# Fitting a two-helix minibinder to a bacterial four helix bundle

The target is a bacterial four helix bundle protein: MIREERLRGREARDNVRTYFDHEKLDVYQLELQFITWVTPLIAKVKQRPSEARIAEVLDQLDRASLSALLNTAEGNGRRQRRTRAKFFDDARGSAGECAACLDALVAKNVCAAEEIDEGKQLLLRIASILTKLVDRFDSFASLSIIREEADAQGFEEEDEDKNEE

The starting design is a minibinder of 73 residues: SDYTVEEARRLLERARGLREQLERMLKEAEEKGGSPFKIRTLKAMIKVMRGFEAEARIELREAEEEERRRRGQ

A model of the two together, with the target as the first chain:
């Protein structure tokens, strides 16, 4: 019990920095894996005979995959916690757009469901990491907790963004 | 130091690998006439990865110094 509490407390502080660096690299790696996977798919689908209107879907898919990468980079480069959370949330939204575009290709009968499975698995992993990053930097949830405690005690007493950066 | 020597080496290797992949993707995009948006995005990400590499080198140096101090004790 006491040994575990000391290790847990130290790990929490150290893990914020180390975990953050690993998560940054993990999400970038997965985003690049998705871009690498989706590029030949887009080219293949363009060659397929189809009466469906797919050019706009393919353009949106390509742009969303790049936007996920850029928004992740913006979240890593910002100092303020709220701004970082916003960009990581935007990156998660871009990953969601990629998934919706893949689903649209299946709904339009230009892809089989099995053809998009690998890409959707990558997008789920990307979204999972981005969710953790959003939650870590969500100053609204942290601010709400501080206000509840301050109201109960009759004063405000929190470091509003004194965490490292 | 927040990292062992091996952890810092792994971070450096991962960041360098991602930068090298981005550079290959940029070269291909430039050769095949990729969109300006794609080329700008890849260039921005290469800069980001160079920053990660620099940070990882600092962490590795610090971890190596800490290990030498422990051995010297």
């Amino acid at each position: 019990m006491i040994r575990e509490e000391r290790l847990r407390g130290r790990e929490a502080r150290d893990n914020v920095r180390t975990y953050f660096d690993h998560e940054k690299l993990d999400v970038y790696q997965l985003e690049l894996q998705f871009i690498t996977w989706v590029t030949p798919l887009i080219a293949k689908v363009k060659q397929r005979p189809s009466e469906a209107r797919i050019a706009e879907v393919l353009d949106q898919l390509d742009r969303a995959s790049l936007s996920a990468l850029l928004n992740t980079a913006e979240g890593n480069g910002r100092r303020q916690r709220r701004t970082r959370a916003k960009f990581f949330d935007d990156a998660r939204g871009s990953a969601g757009e990629c998934a919706a575009c893949l689903d649209a290709l299946v709904a339009k009968n230009v892809c089989a469901a099995e053809e998009i499975d690998e890409g959707k698995q990558l997008l789920l992993r990307i979204a999972s990491i981005l969710t953790k990053l959003v939650d870590r930097f969500d100053s609204f949830a942290s601010l709400s907790i501080i206000r509840e405690e301050a109201d109960a005690q009759g004063f405000e007493e929190e470091d509003e963004d004194k965490n490292e950066e | 130091s927040d990292y062992t020597v091996e952890e810092a080496r792994r971070l450096l290797e991962r960041a360098r690998g991602l930068r090298e992949q981005l550079e290959r993707m940029l070269k291909e995009a430039e050769e095949k006439g990729g969109s300006p948006f794609k080329i700008r995005t890849l260039k921005a990400m290469i800069k980001v990865m160079r920053g990660f590499e620099a940070e990882a080198r600092i962490e590795l140096r610090e971890a190596e110094e800490e290990e030498r101090r422990r051995r010297g004790q």

The site lies across the target's helices. Target Leu25, Tyr28 and Leu32 form a hydrophobic strip, and Leu66, Leu69, Leu70 and Ala73 form another beside it. Polar target residues, including Arg17, Asp21, His22, Asp26 and Gln29, line the edge. The binder's first helix runs from target His22 toward Leu32, while its second covers Tyr28 and the patch around Leu66.

All structures and binding outcomes here are computed predictions, not measurements. Each round makes one mutation in the binder and compares the result with the baseline, the best design so far.

## The edge of the first helix

Round 1 tests R10E. Versus the starting design, this variant is probably a much stronger binder. Neither the old arginine nor the new glutamate touches the target steadily, although binder Glu62 gains a salt bridge with target Arg17. The target's N-terminal stretch is rich in arginine, so trading a positive charge for a negative one may help from a distance. R10E is carried forward into the baseline.

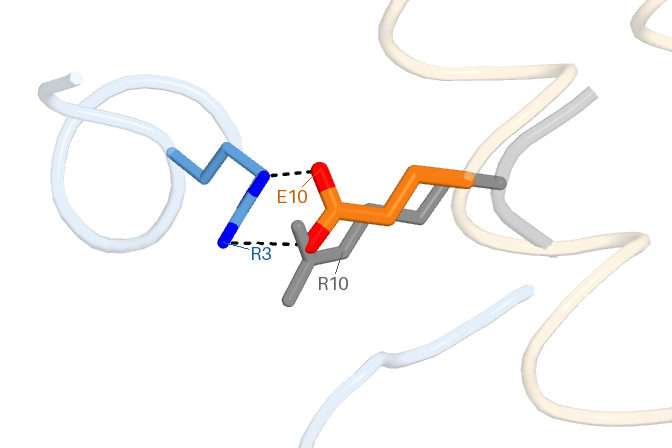
R10E near target Arg3, with the old side chain in gray, the new one in orange and the target's residues in blue. Throughout, dashed lines are the polar contacts of just the one model drawn; the discussion ignores those that don't recur across predictions.

## Along the second helix

In round 2, the F37I variant shows sharply reduced binding in the prediction. Binder Phe37 rests against target Leu66 and Leu70, but with isoleucine the binder cannot be placed reliably. Both side chains are hydrophobic, which suggests that the broad shape of the ring matters too. Phe37 stays.

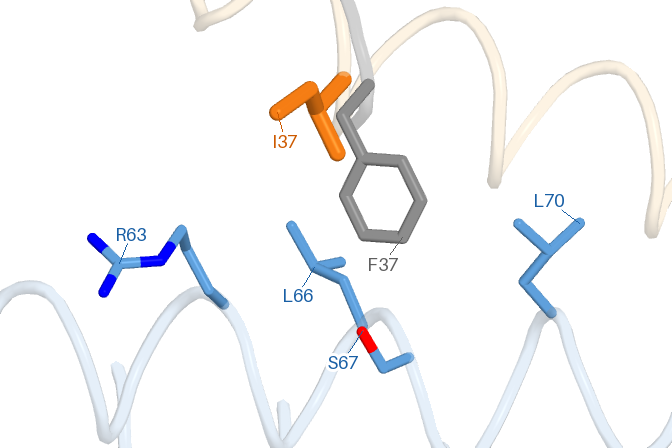
F37I with target Arg63, Leu66, Ser67 and Leu70.

Round 3 changes the binder by M45Q, and what follows is a large predicted impairment. Binder Met45 nestles among target Tyr28, Leu69 and Ala73. The variant docks differently, with Gln45 hydrogen bonding to target Glu149. A polar amide is probably costly to bury in the original hydrophobic spot, and the mutation is dropped.

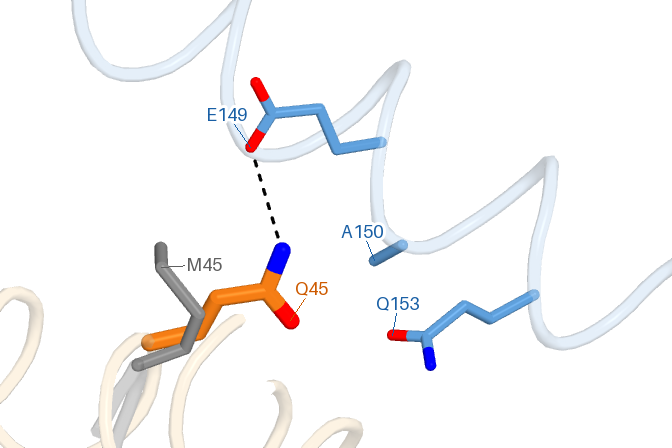
M45Q with target Glu149, Ala150 and Gln153, the old binder overlaid on the new pose.

Round 4 tries K38M. Against the baseline, this variant is probably about as good a binder. Methionine lies against target Leu66 just as lysine does, so the contact seems to rely on a long carbon chain more than on a charged tip. The baseline keeps Lys38.

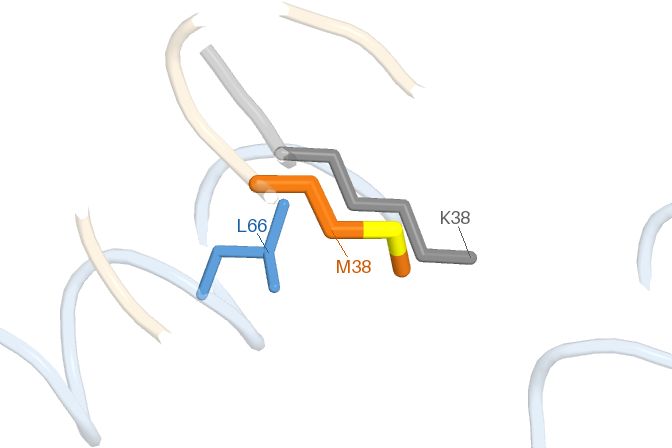
K38M beside target Leu66.

The E55M variant of round 5 shows reduced predicted binding. Binder Glu55 only grazes target Phe20, whereas methionine settles against it, and binder Gln21 gains a hydrogen bond to target Thr36. However, binder Glu59 and Glu62 lose their salt bridges with target Arg17. The extra packing may not repay the lost charge attraction, and Glu55 remains.

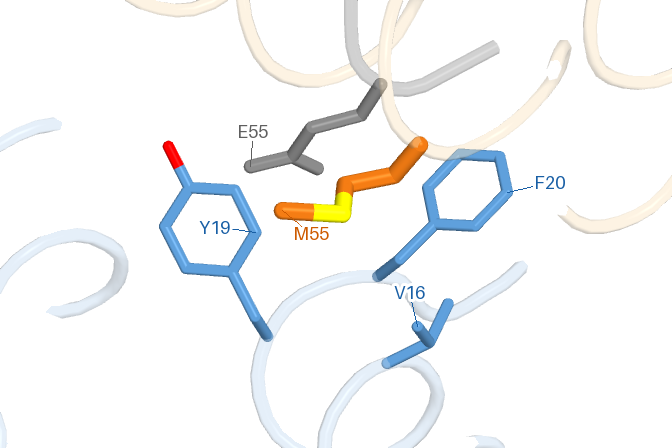
E55M with target Val16, Tyr19 and Phe20.

## Around the rim of the site

Round 6 introduces Q21F, and the computed result is a severe loss of binding. Binder Gln21 leans on target Leu32. Phenylalanine might seem a natural partner for a leucine, yet the variant has no dependable docking position. The rigid ring may be too bulky here, though there are no contacts to confirm that. The mutation is set aside.

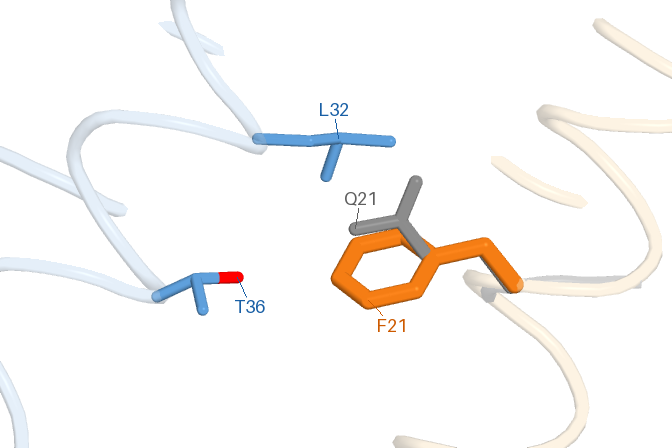
Q21F with target Leu32 and Thr36, the variant overlaid on the baseline's pose.

Round 7 makes E10Y. Compared with the baseline, this is probably the weaker binder. Neither side chain holds a lasting contact with the target, but binder Arg14 loses its hydrogen bond to target His22. Glutamate now ranks above both a positive and a neutral residue, consistent with a benefit from negative charge. Glu10 is retained.

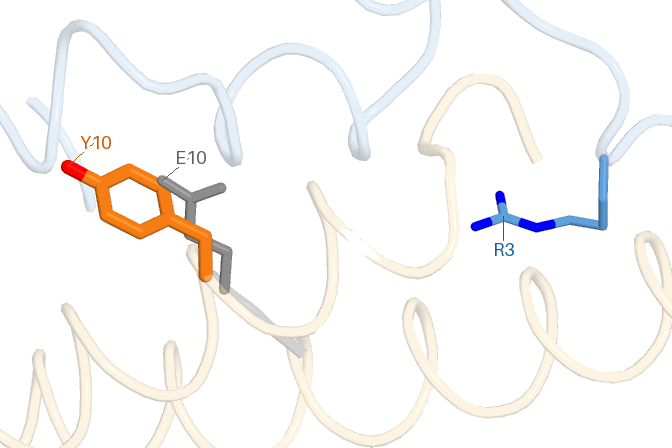
E10Y near target Arg3.

In round 8, the K38S variant shows weaker modelled binding. Where binder Lys38 stretches across target Leu66, serine only brushes that residue and target Asp62. Since uncharged methionine is tolerated here, the likely problem is serine's short reach. Lys38 stays.

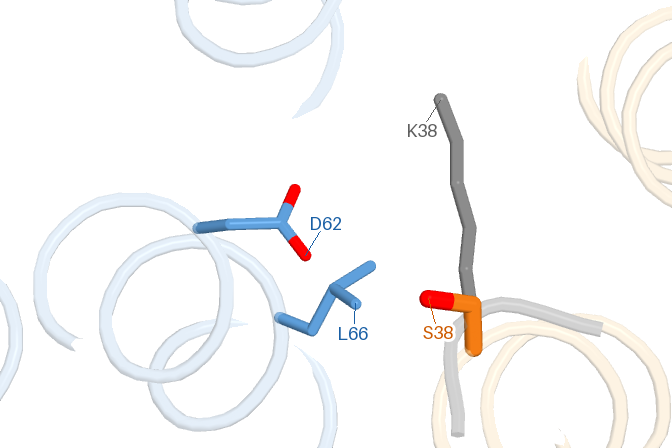
K38S with target Asp62 and Leu66.

Round 9 alters the binder by Q21R, and predicted binding falls steeply. In place of Gln21's contact with target Leu32, there is no trustworthy arrangement of the complex at all. Arginine is polar like glutamine, but its added length or charge may not suit this spot. The baseline is unchanged.

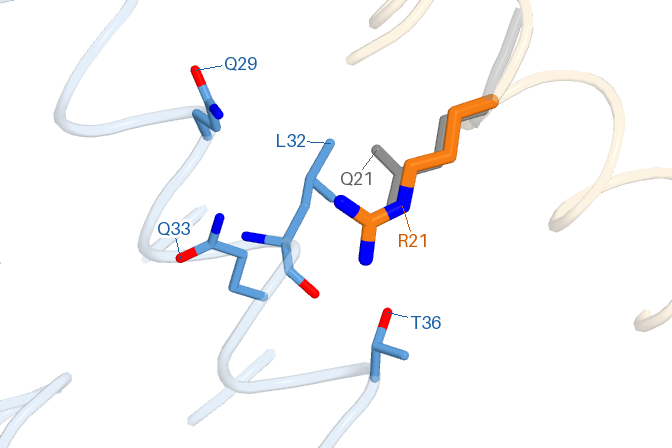
Q21R with target Gln29, Leu32, Gln33 and Thr36, the variant overlaid on the baseline's pose.

## The first helix at target His22 and Leu25

Round 10 tests R14A. Versus the baseline, the variant is probably a far weaker binder. Binder Arg14 hydrogen bonds to target His22 and Gln29, lies along Leu25 and forms a salt bridge with Asp26. Alanine cannot supply those polar links, and the binder shifts to a pose where Ala14 skims target Leu143 and Arg147. Arg14 appears to anchor the helix, and it is kept.

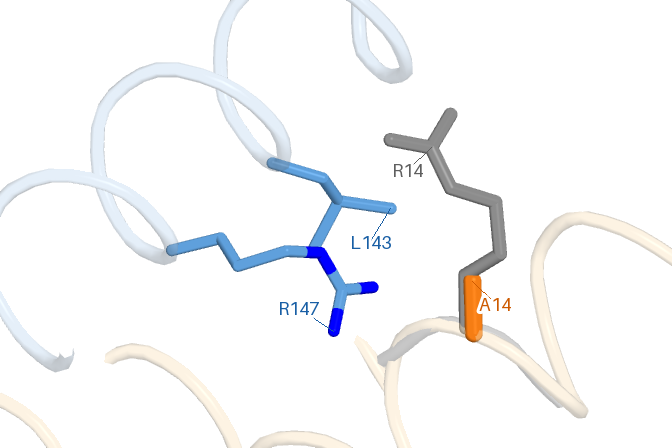
R14A with target Leu143 and Arg147, the old binder overlaid on the new pose.

Round 11's L11N variant shows greatly reduced binding in the prediction. Binder Leu11 sits against the rings of target Phe20 and His22, while the variant finds no convincing placement. Asparagine is similar in size but polar, which points to a need for hydrophobic surface here. Leu11 remains.

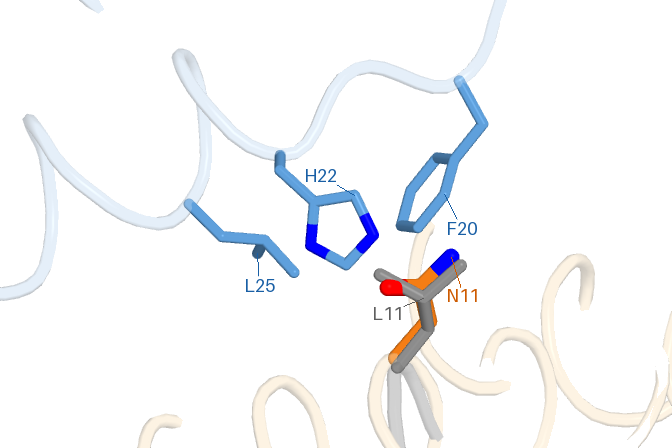
L11N with target Phe20, His22 and Leu25, the variant overlaid on the baseline's pose.

## The patch at target Leu66 and Leu70

Round 12 changes the binder by F37L, and what follows is a predicted impairment. Leucine keeps the contact with target Leu66 and picks up Arg63, but gives up Leu70. The penalty is milder than with isoleucine, perhaps because leucine branches farther from the backbone and fits more easily. Phenylalanine seems best at spanning the patch, and it stays.

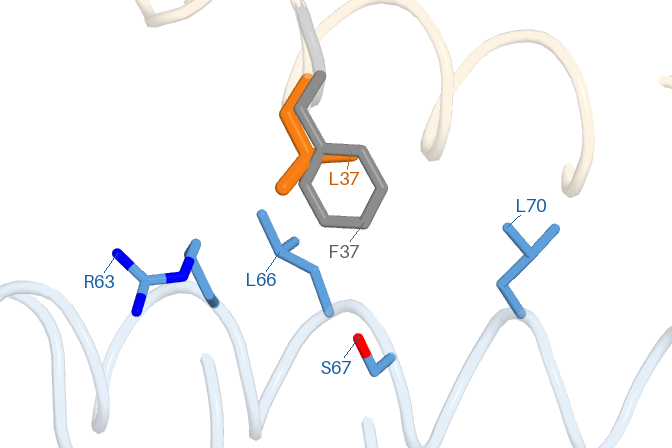
F37L with target Arg63, Leu66, Ser67 and Leu70.

## The binder's N-terminal loop and first helix

Round 13 tries E7N. Relative to the baseline, this variant probably binds much more weakly. Binder Glu7 has no stable partner, and Asn7 merely grazes target His22. Packing shifts elsewhere: binder Leu11 and Met49 gain target Leu25, and binder Thr41 trades target Leu66 for Leu69. Binder Gln21 also leaves target Leu32, and binder Glu62 loses its salt bridge with target Arg17. These mixed changes hardly explain so large a drop, which may instead reflect the missing negative charge. Glu7 is kept.

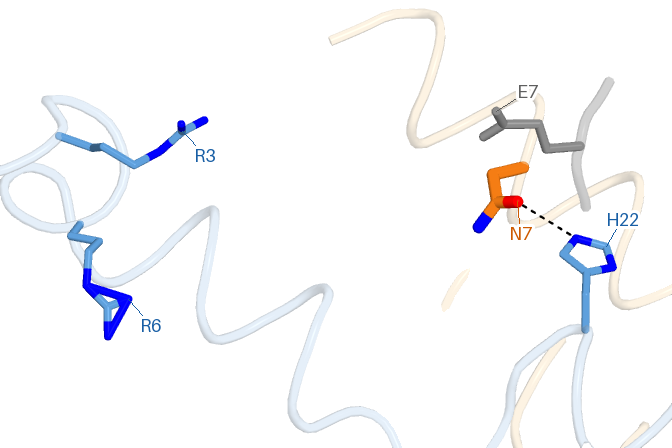
E7N with target Arg3, Arg6 and His22.

In round 14, the R14Y variant shows much poorer computed binding. Arginine's network around target Asp26 disappears as the binder docks another way, with Tyr14 against target Thr39, Ile42 and Asp62 and hydrogen bonded to that aspartate. Both a small residue and a large one now displace the binder, suggesting that the position needs arginine's charge and hydrogen bonding. Arg14 stays.

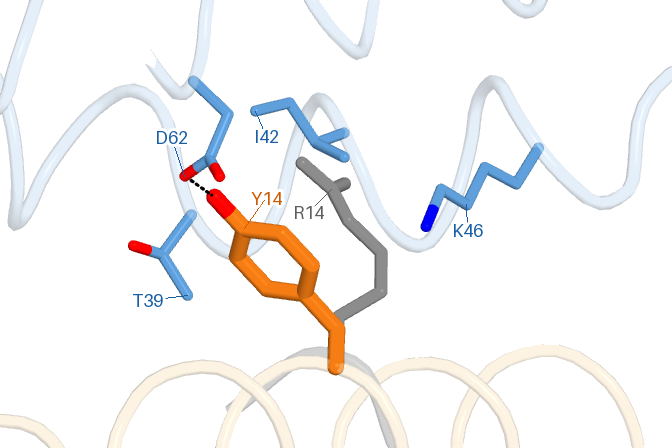
R14Y with target Thr39, Ile42, Lys46 and Asp62, the old binder overlaid on the new pose.

Round 15 introduces Y3F, and binding is predicted to suffer. In the baseline, binder Tyr3 hydrogen bonds to the backbone of target Phe20. Phenylalanine lacks the hydroxyl and makes only a glancing contact with that residue. The hydroxyl probably helps tether the loop, and Tyr3 is retained.

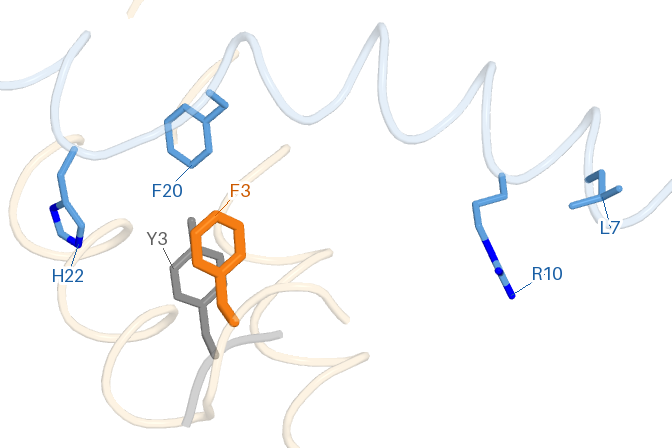
Y3F with target Leu7, Arg10, Phe20 and His22.

Round 16 makes Q21M. Next to the baseline, this is probably a far weaker binder. Methionine meets target Leu32 as glutamine does, so the local contacts do not explain the result. Farther away, binder Phe52 loses contact with target Asn76, and binder Glu59 and Glu62 lose their salt bridges with target Arg17. Gln21 remains.

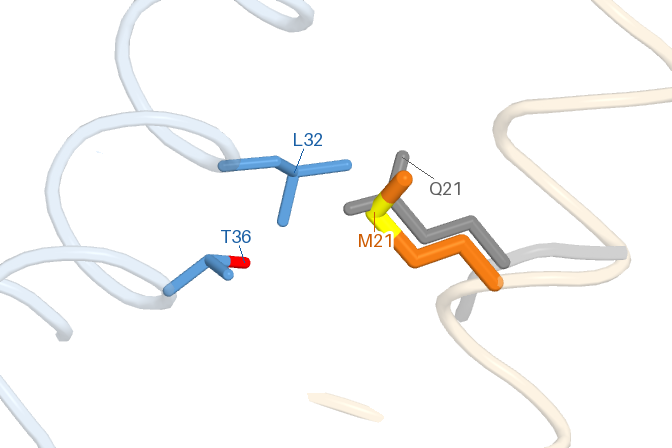
Q21M with target Leu32 and Thr36.

## The center at target Tyr28 and the flank at His22

The V48W variant of round 17 shows heavily reduced predicted binding. Binder Val48 sits just within reach of target Tyr28 and Ala73, which might suggest room for something larger. With tryptophan, though, the binder adopts another pose, and Trp48 lies on target Ile146. The indole ring is probably too big for the original gap. Val48 stays.

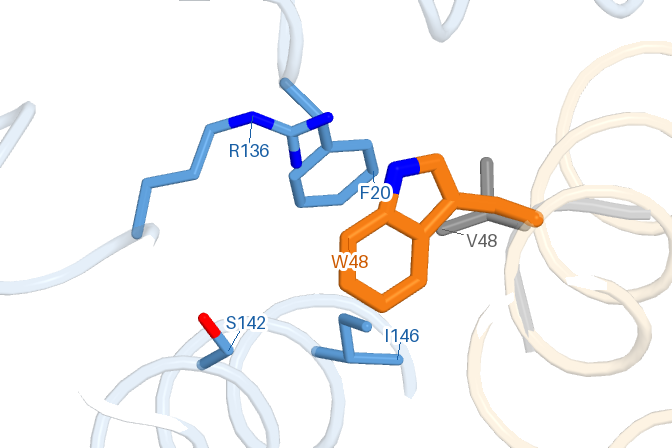
V48W with target Phe20, Arg136, Ser142 and Ile146, the old binder overlaid on the new pose.

Round 18 changes the binder by E7D, with essentially no net effect on modelled binding. Where Glu7 has no regular contact, Asp7 lightly touches target His22, and binder Glu62 loses its salt bridge with target Arg17. E7N loses the same bridge and fares far worse, so the charge at position 7 looks like the deciding factor. The baseline keeps Glu7.

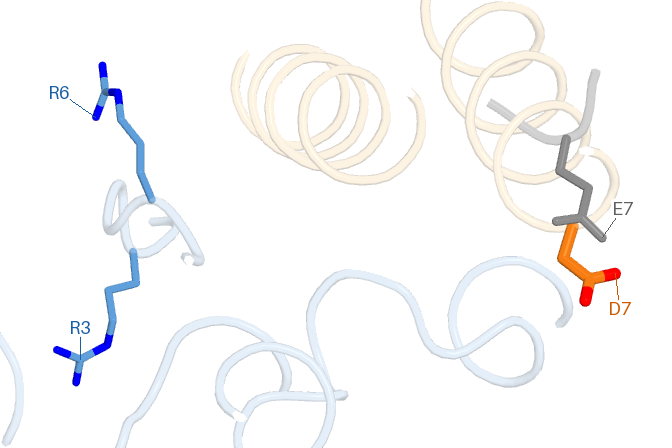
E7D with target Arg3 and Arg6.

Round 19 tests M45V. Versus the baseline, this variant is probably the stronger binder. Valine keeps methionine's contacts with target Tyr28 and Leu69 but no longer reaches Ala73. Binder Thr41 gains target Leu69 and binder Met49 gains target Leu25, while binder Phe52 and Glu62 lose target Asn76 and Arg17, respectively. A smaller side chain that stays hydrophobic, unlike glutamine, may let its neighbors settle closer. M45V is carried forward.

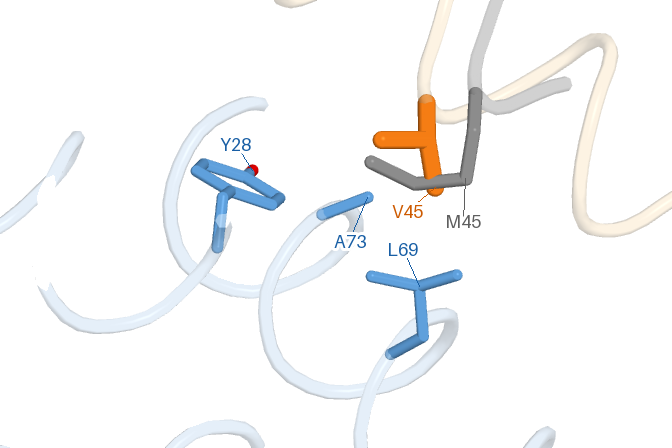
M45V with target Tyr28, Leu69 and Ala73.

## The whole interface

The best design in the series combines R10E and M45V, and it is predicted to bind far better than the start, with a confidently modelled interface.

Its sequence is: SDYTVEEARELLERARGLREQLERMLKEAEEKGGSPFKIRTLKAVIKVMRGFEAEARIELREAEEEERRRRGQ

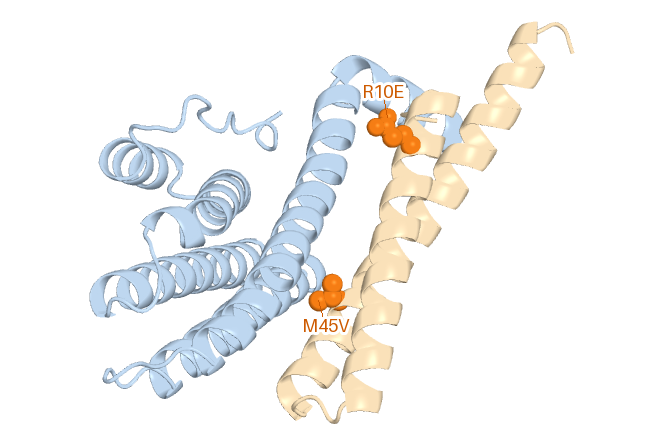
The final complex, with the target in pale blue, the binder in pale orange and the side chains that differ from the start as orange spheres.

Against this target, the predictions favor a hydrophobic face with carefully sized side chains. On the binder's second helix, that means phenylalanine at 37 across target Leu66 and Leu70, a long chain such as lysine or methionine at 38, and compact valines at 45 and 48 against target Tyr28. Binder Leu18, Leu22, Met25, Thr41, Met49 and Phe52 complete the face, though no round varies them.

On the first helix and its loop, the predictions favor arginine at 14 to engage target His22, Asp26 and Gln29, leucine at 11 against target His22, glutamine at 21 beside target Leu32, and a tyrosine hydroxyl at 3. They also prefer acidic residues at binder positions 7, 10 and 55, plausibly because of the target's arginine-rich N-terminal stretch.

The changes to avoid, by the same predictions, are removing those negative charges, replacing binder Arg14 or Gln21, putting polar amides at 11 or 45, shortening 38 to serine, exchanging the ring at 37 for a branched chain, and crowding 48 with tryptophan.